User: The target is thioredoxin from Polysphondylium violaceum.

Target sequence: MSIVKIIERDSDFEPYIQNTQLVLAVFSATWCGPCKALEPIVEKIAQDYQGRVSVCKIDIDDCTQTTNKYSVRSVPTCLVFVNGQKSASLAGLTSRENIIRALGI

Starting minibinder sequence: DNYEVLNSFAFRVRDEDDGQRVAVTATIKRDRDGRLLLFIKFEEPPERARELYARGKARATEFYEEYARENGLPPSEGGVIIEIEDN

Reply: All structures and binding outcomes discussed here are computed predictions, not measurements.

User: Where does the binder mutant R59→E land relative to the starting sequence?

Reply: On par in predicted binding, so the start remains the parent sequence. R59, in the binder's first helix, hydrogen bonds to the backbone of target R73, while glutamate finds no lasting partner. That bond appears dispensable. Nearby, binder F11 gains contact with target S74, and binder F9 loses target A91.

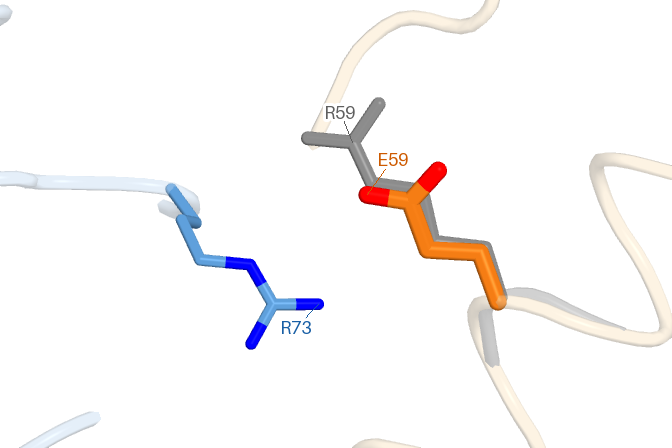
R59→E near target R73, with the old side chain in gray, the new one in orange and the target in blue. Throughout, dashed lines are the polar contacts of just the one model drawn; the description keeps to bonds found in a majority of the models.

User: Is N7→Q + S8→K + R59→E a poorer binder than the parent sequence?

Reply: Yes, it is predicted to be poorer. In the binder's first strand, Q7 keeps asparagine's hydrogen bonds to the backbone of target A91 and L93, and K8 keeps serine's backbone pairing with L93. However, binder F9 leaves target A91 and G92. Since R59→E alone is neutral, the longer side chains at 7 and 8 may unsettle the strand.

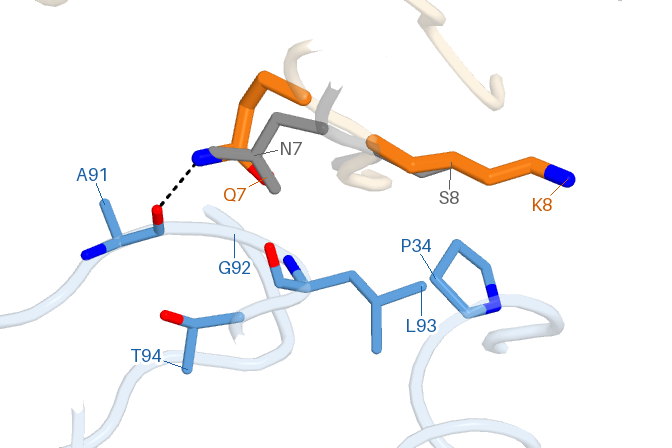
N7→Q and S8→K beside target P34, A91, G92 and L93.

User: Gain, loss or no change from F9→R + A10→Y + F11→I?

Reply: A large predicted loss, with no reliable binding arrangement. In the parent sequence, A10 lies against target C32 and pairs its backbone with target V75. Tyrosine may be too bulky there, and arginine puts a charge where binder F9 covers target A91 and G92. The effects cannot be separated.

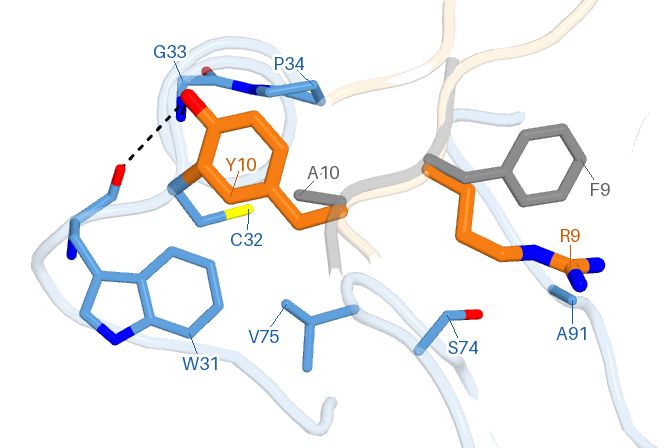
F9→R and A10→Y near target W31, C32, V75 and A91.

User: In your view, is F63→L a gain or a loss for binding?

Reply: Seemingly a gain in the predictions, and it becomes the parent sequence. F63, in the first helix, rests against target R73 and S74, whereas leucine touches only S74. The smaller hydrophobic side chain may fit this loop more comfortably, although the contacts alone do not explain the gain.

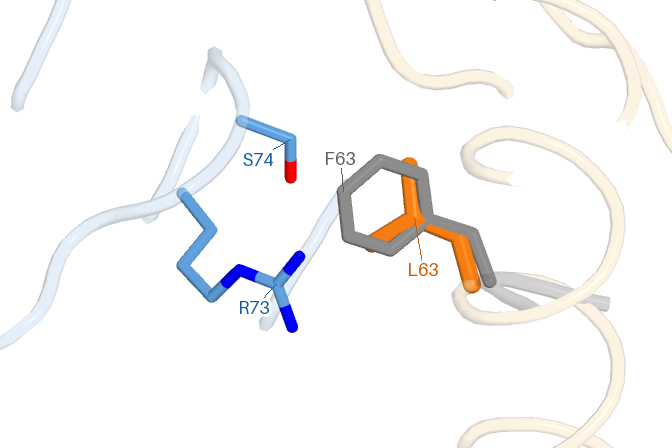
F63→L beside target R73 and S74.

User: Where does N7→F + F9→V + A10→Y + A23→K land relative to the parent sequence?

Reply: Far below it in predicted binding, and the model cannot place the binder with confidence. Phenylalanine cannot make the side-chain hydrogen bonds of binder N7, valine shortens position 9, and tyrosine again enlarges position 10. Lysine adds charge where A23, in the second strand, meets target W31. Any of these could contribute.

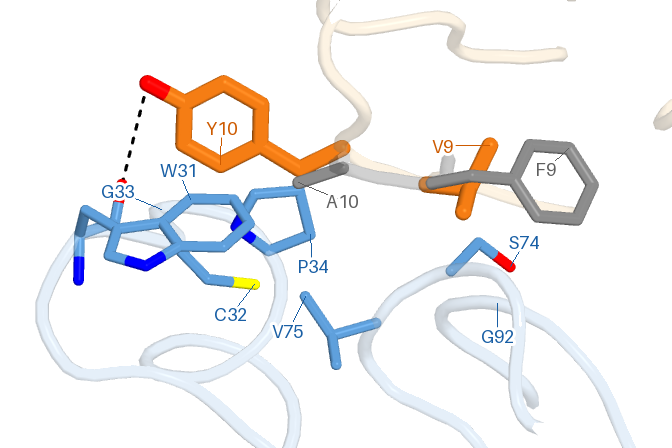
F9→V and A10→Y near target W31, C32, V75 and G92.

User: Is A10→L + F11→W + E62→R a poorer binder?

Reply: Yes, a far poorer one by prediction, with no dependable complex. Leucine may crowd target W31 and C32, and tryptophan enlarges a strand residue that only grazes the target. On the helix, E62→R replaces a salt bridge to target R73 with a like charge, which could also hurt.

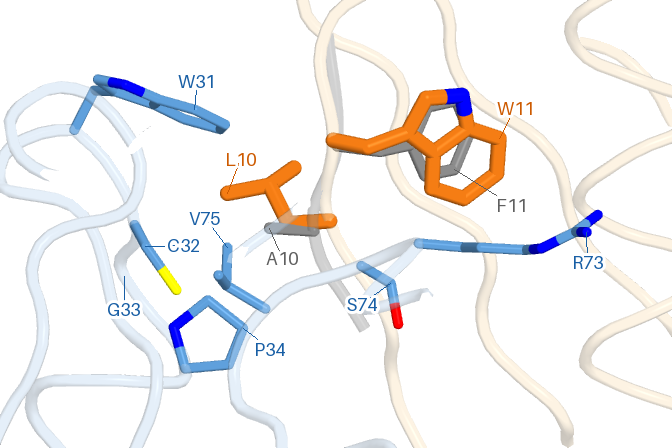
A10→L and F11→W near target W31, C32, R73 and S74.

User: Gain, loss or no change from Y67→W?

Reply: No predicted change, so the parent sequence stays. Y67, in the first helix, has no lasting target contact, and tryptophan merely brushes target A91. Binder F9 shifts from target A91 and G92 to S74, and binder L63 from S74 to R73, apparently without net benefit.

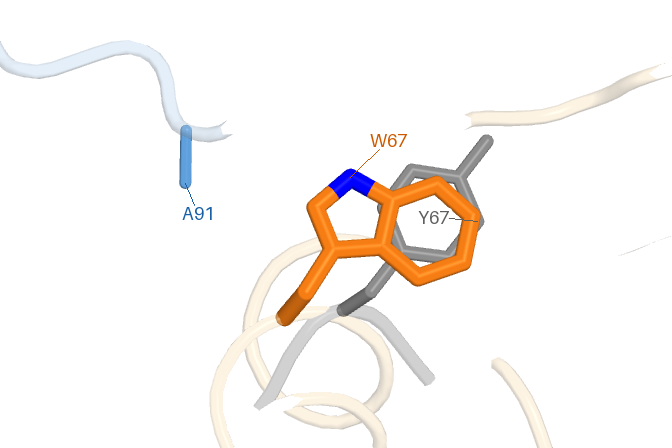
Y67→W near target A91.

User: Do you see F9→L + R59→E + L63→M as a gain or a loss?

Reply: Seemingly a loss in computed binding. Binder L9 touches target S74 and G92 instead of A91 and G92, while binder M63 keeps the S74 contact. R59→E is neutral in the starting sequence, so suspicion falls on losing the aromatic ring at 9 or the branched leucine at 63.

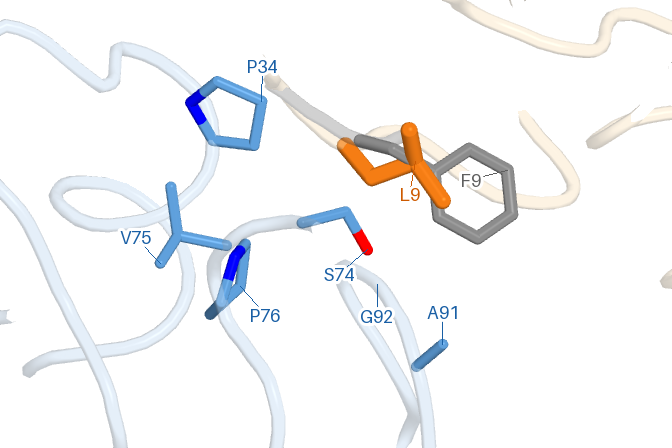
F9→L among target S74, V75, A91 and G92.

User: Where does S8→A land relative to the parent sequence?

Reply: On par in the predictions, and it is not carried forward. Alanine keeps the contact with target P34 and the backbone bond to target L93, and also leans against L93. The serine hydroxyl seems unnecessary, as expected for a hydrogen bond made by the main chain.

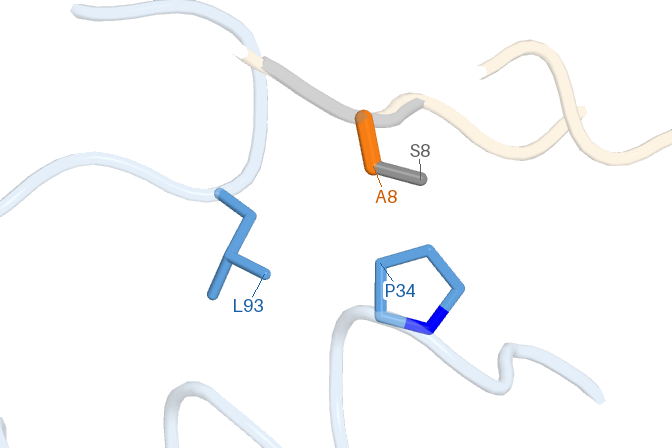
S8→A beside target P34 and L93.

User: Is F9→L + F11→P + R12→K a poorer binder?

Reply: Yes, it is predicted to be much poorer, with no convincing docked structure. Proline lacks a backbone NH and may distort the strand beside binder A10. Lysine may not reproduce the way binder R12 lies against target W31 while forming a salt bridge with target D61. The ring at 9 is also gone, so the cause is uncertain.

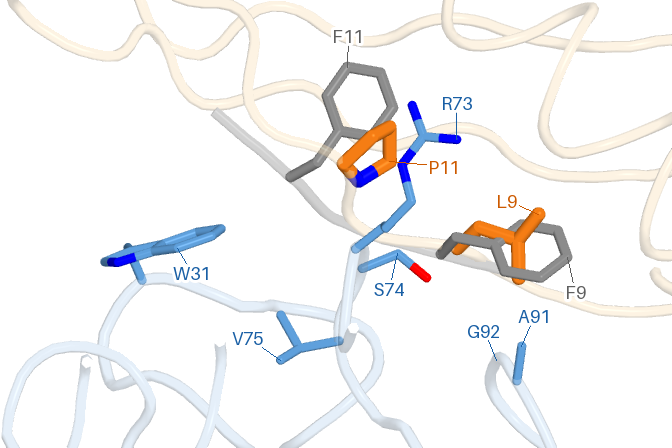
F9→L and F11→P, laid onto the parent sequence's pose, near target W31, S74, A91 and G92.

User: Gain, loss or no change from S8→A + A23→L + R59→L?

Reply: A predicted gain, and this mutant becomes the parent sequence. Binder L23 offers target W31 more hydrophobic surface than alanine does. Binder L59 only skims target R73, giving up a hydrogen bond but removing a nearby like charge, and binder F11 now reaches target S74. S8→A alone is neutral, so the benefit plausibly comes from 23, 59 or the combination.

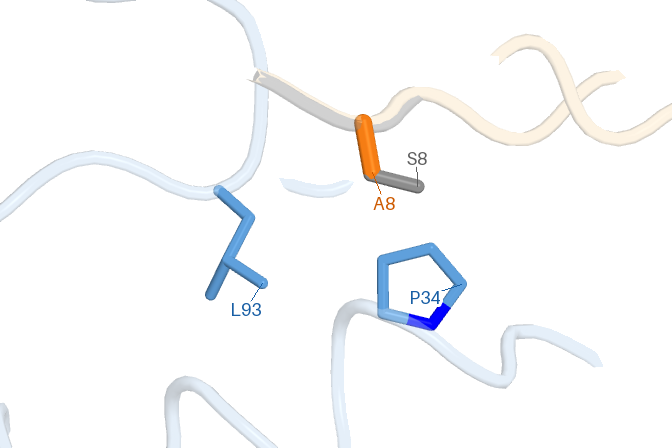
S8→A next to target P34 and L93.

User: How do you judge F9→I + R12→M + L23→K + E66→N, gain or loss?

Reply: Seemingly a large loss in predicted binding. Binder M12 and K23 still touch target W31, but the salt bridges from binder 12 to target D61 and from binder 66 to target R73 disappear. Binder I9 trades target A91 for S74, which binder L63 no longer touches. The missing charge pairs are a likely factor, though neither is tested alone.

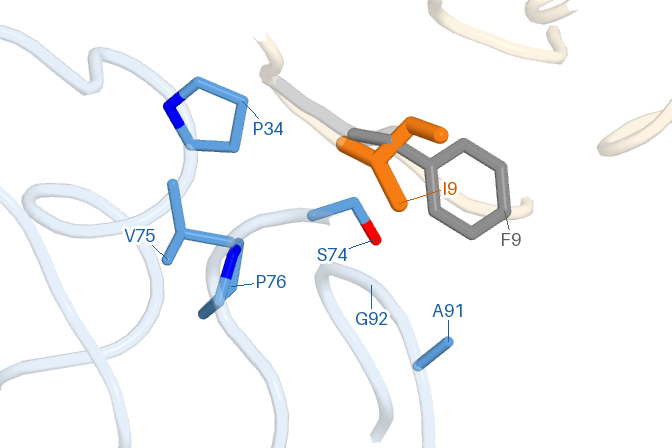
F9→I among target S74, V75, A91 and G92.

User: Where does A8→L + A10→E + E62→A + L63→R land?

Reply: Far below the parent sequence in the predictions, without a trustworthy placement. Glutamate brings bulk and charge to the close approach to target C32, and leucine enlarges the residue facing target P34. The helix also loses an acidic partner for target R73 and gains a potentially repulsive arginine.

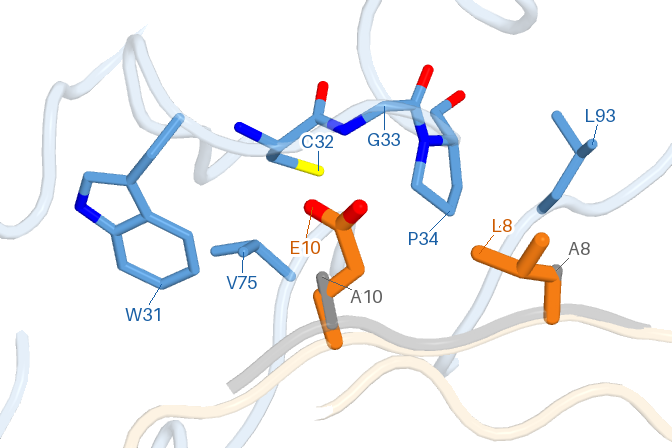
A8→L and A10→E, laid onto the parent sequence's pose, near target C32, P34, V75 and L93.

User: Is L6→F + F9→L + A10→V + L59→V a poorer binder?

Reply: Yes, it is computed to be far poorer, and no clear binding mode emerges. Binder L6 and L59 only graze target L93 and R73, respectively, which makes the central substitutions likelier causes. Even valine may be too wide at 10, though its effect is entangled with the rest.

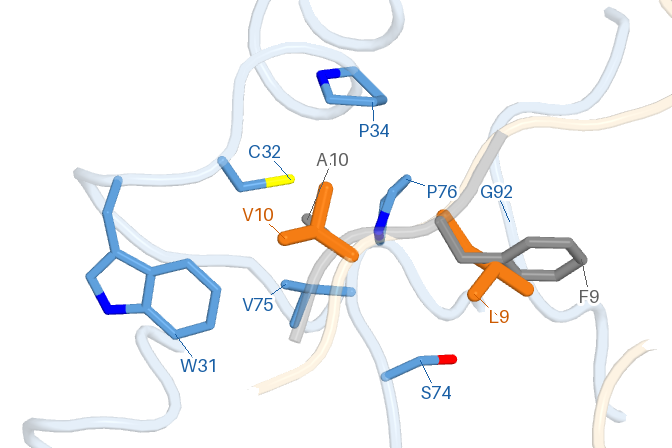
F9→L and A10→V near target W31, C32, V75 and G92.

User: Gain, loss or no change from F9→L + A10→S + A58→R + E62→R?

Reply: A large predicted loss. The small serine keeps the backbone bond to target V75 and touches target W31 and C32. However, binder R62 loses the salt bridge to target R73, binder L9 trades target A91 for S74, and binder L63 leaves S74. Position 58 has no lasting contact either way. Added positive charge on the helix may be unwelcome near R73.

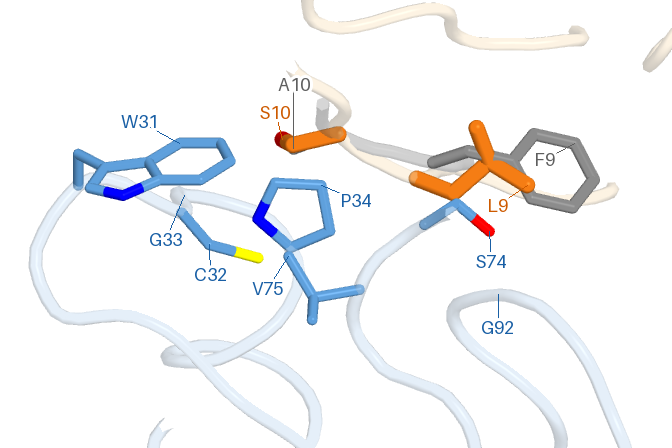
F9→L and A10→S near target W31, C32, S74 and V75.

User: Would you call N7→F + A10→R + E66→M a gain or a loss?

Reply: Seemingly a large loss, and the predicted complex is too uncertain to read. The substitutions remove the side chain that hydrogen bonds to target A91 and L93, put a long charged residue by target C32, and take an acid away from target R73. Each is a plausible cost.

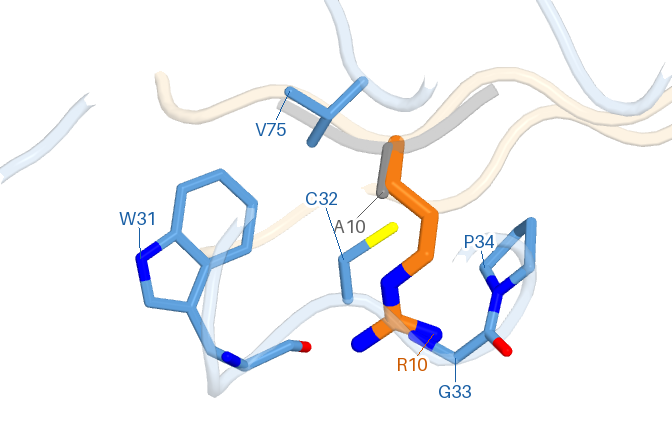
A10→R, laid onto the parent sequence's pose, near target W31, C32, P34 and V75.

User: Where does R21→E + R50→P + E51→D + E83→R land?

Reply: Above the parent sequence in predicted binding, and it takes over that role. These positions lie in the binder's second strand (21), first helix (50 and 51) and fourth strand (83). None holds a steady target contact before or after, so contacts do not explain the gain. An effect on the binder's own fold or charge distribution is possible.

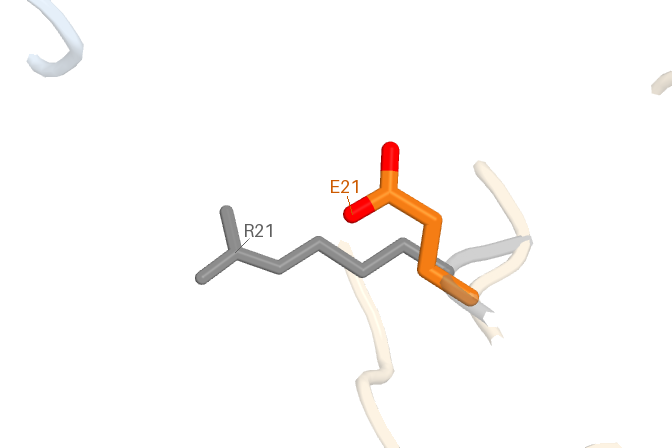
R21→E, with no target residue close enough to be drawn.

User: Is D17→E + R32→A + D86→N a poorer binder?

Reply: No, it is predicted to be equivalent, and the parent sequence stays. Binder positions 17 and 32 are in loops and 86 is in the fourth strand. Neither the old nor the new side chains engage the target, which fits the neutral result.

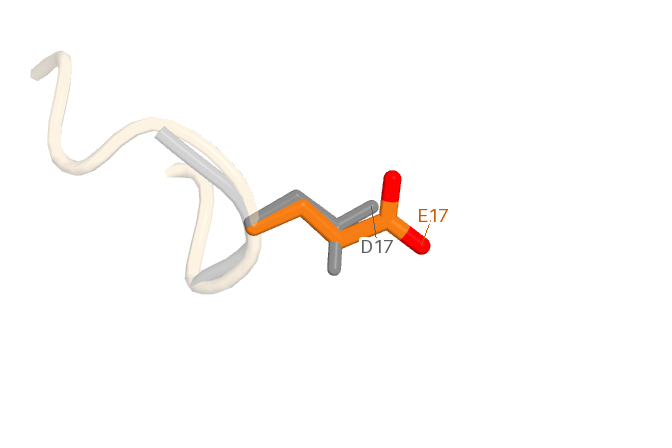
D17→E, with no target residue near enough to show.

User: Gain, loss or no change from D18→T?

Reply: No predicted change, so it is not kept. Neither aspartate nor threonine in this binder loop makes a lasting target contact, and the charge appears unimportant.

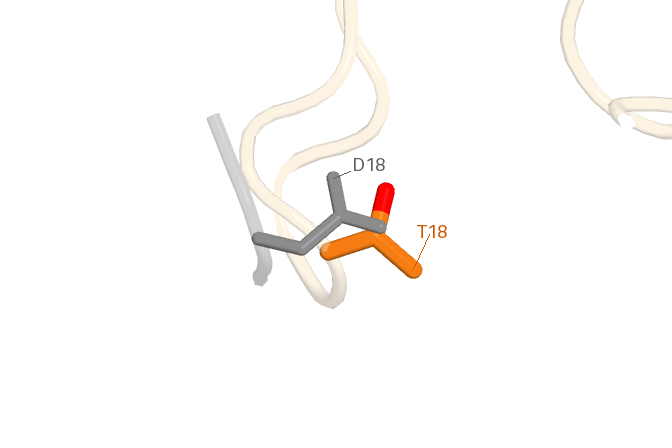
D18→T, with no target residue within drawing range.

User: Which design is best overall, and what does this target want from a binder?

Reply: The best carries S8→A + R21→E + A23→L + R50→P + E51→D + R59→L + F63→L + E83→R. It is predicted to bind far better than the start, with a confidently modelled interface.

Final sequence: DNYEVLNAFAFRVRDEDDGQEVLVTATIKRDRDGRLLLFIKFEEPPERAPDLYARGKALATELYEEYARENGLPPSEGGVIIRIEDN

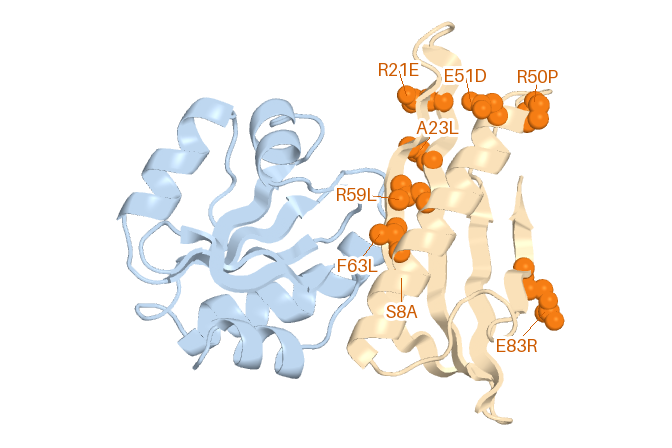
The final complex, with the target in pale blue, the binder in pale orange and side chains that differ from the start as orange spheres.

The predictions favor a binder strand that pairs with the target's backbone, from binder 8 to target L93 and from binder 10 to target V75. They favor small side chains at both positions: alanine or serine at 8, and alanine at 10. Alongside these, binder N7 hydrogen bonds to the backbone of target A91 and L93, and binder F9 covers target A91 and G92. Binder R12 and the hydrophobic L23 meet target W31, with R12 also pairing with target D61, while binder T25 rests against target P34.

On the helix, the predictions favor acidic E62 and E66 facing target R73, an uncharged residue at 59, and leucine over phenylalanine at 63, which joins binder F11 against target S74.

They disfavor bulk or charge at 10, replacing F9, proline in the pairing strand, and losing the salt bridges or adding positive charge near target R73. These warnings all come from mutants with several substitutions, so they are less certain than the preference for leucine at 63, which is tested alone.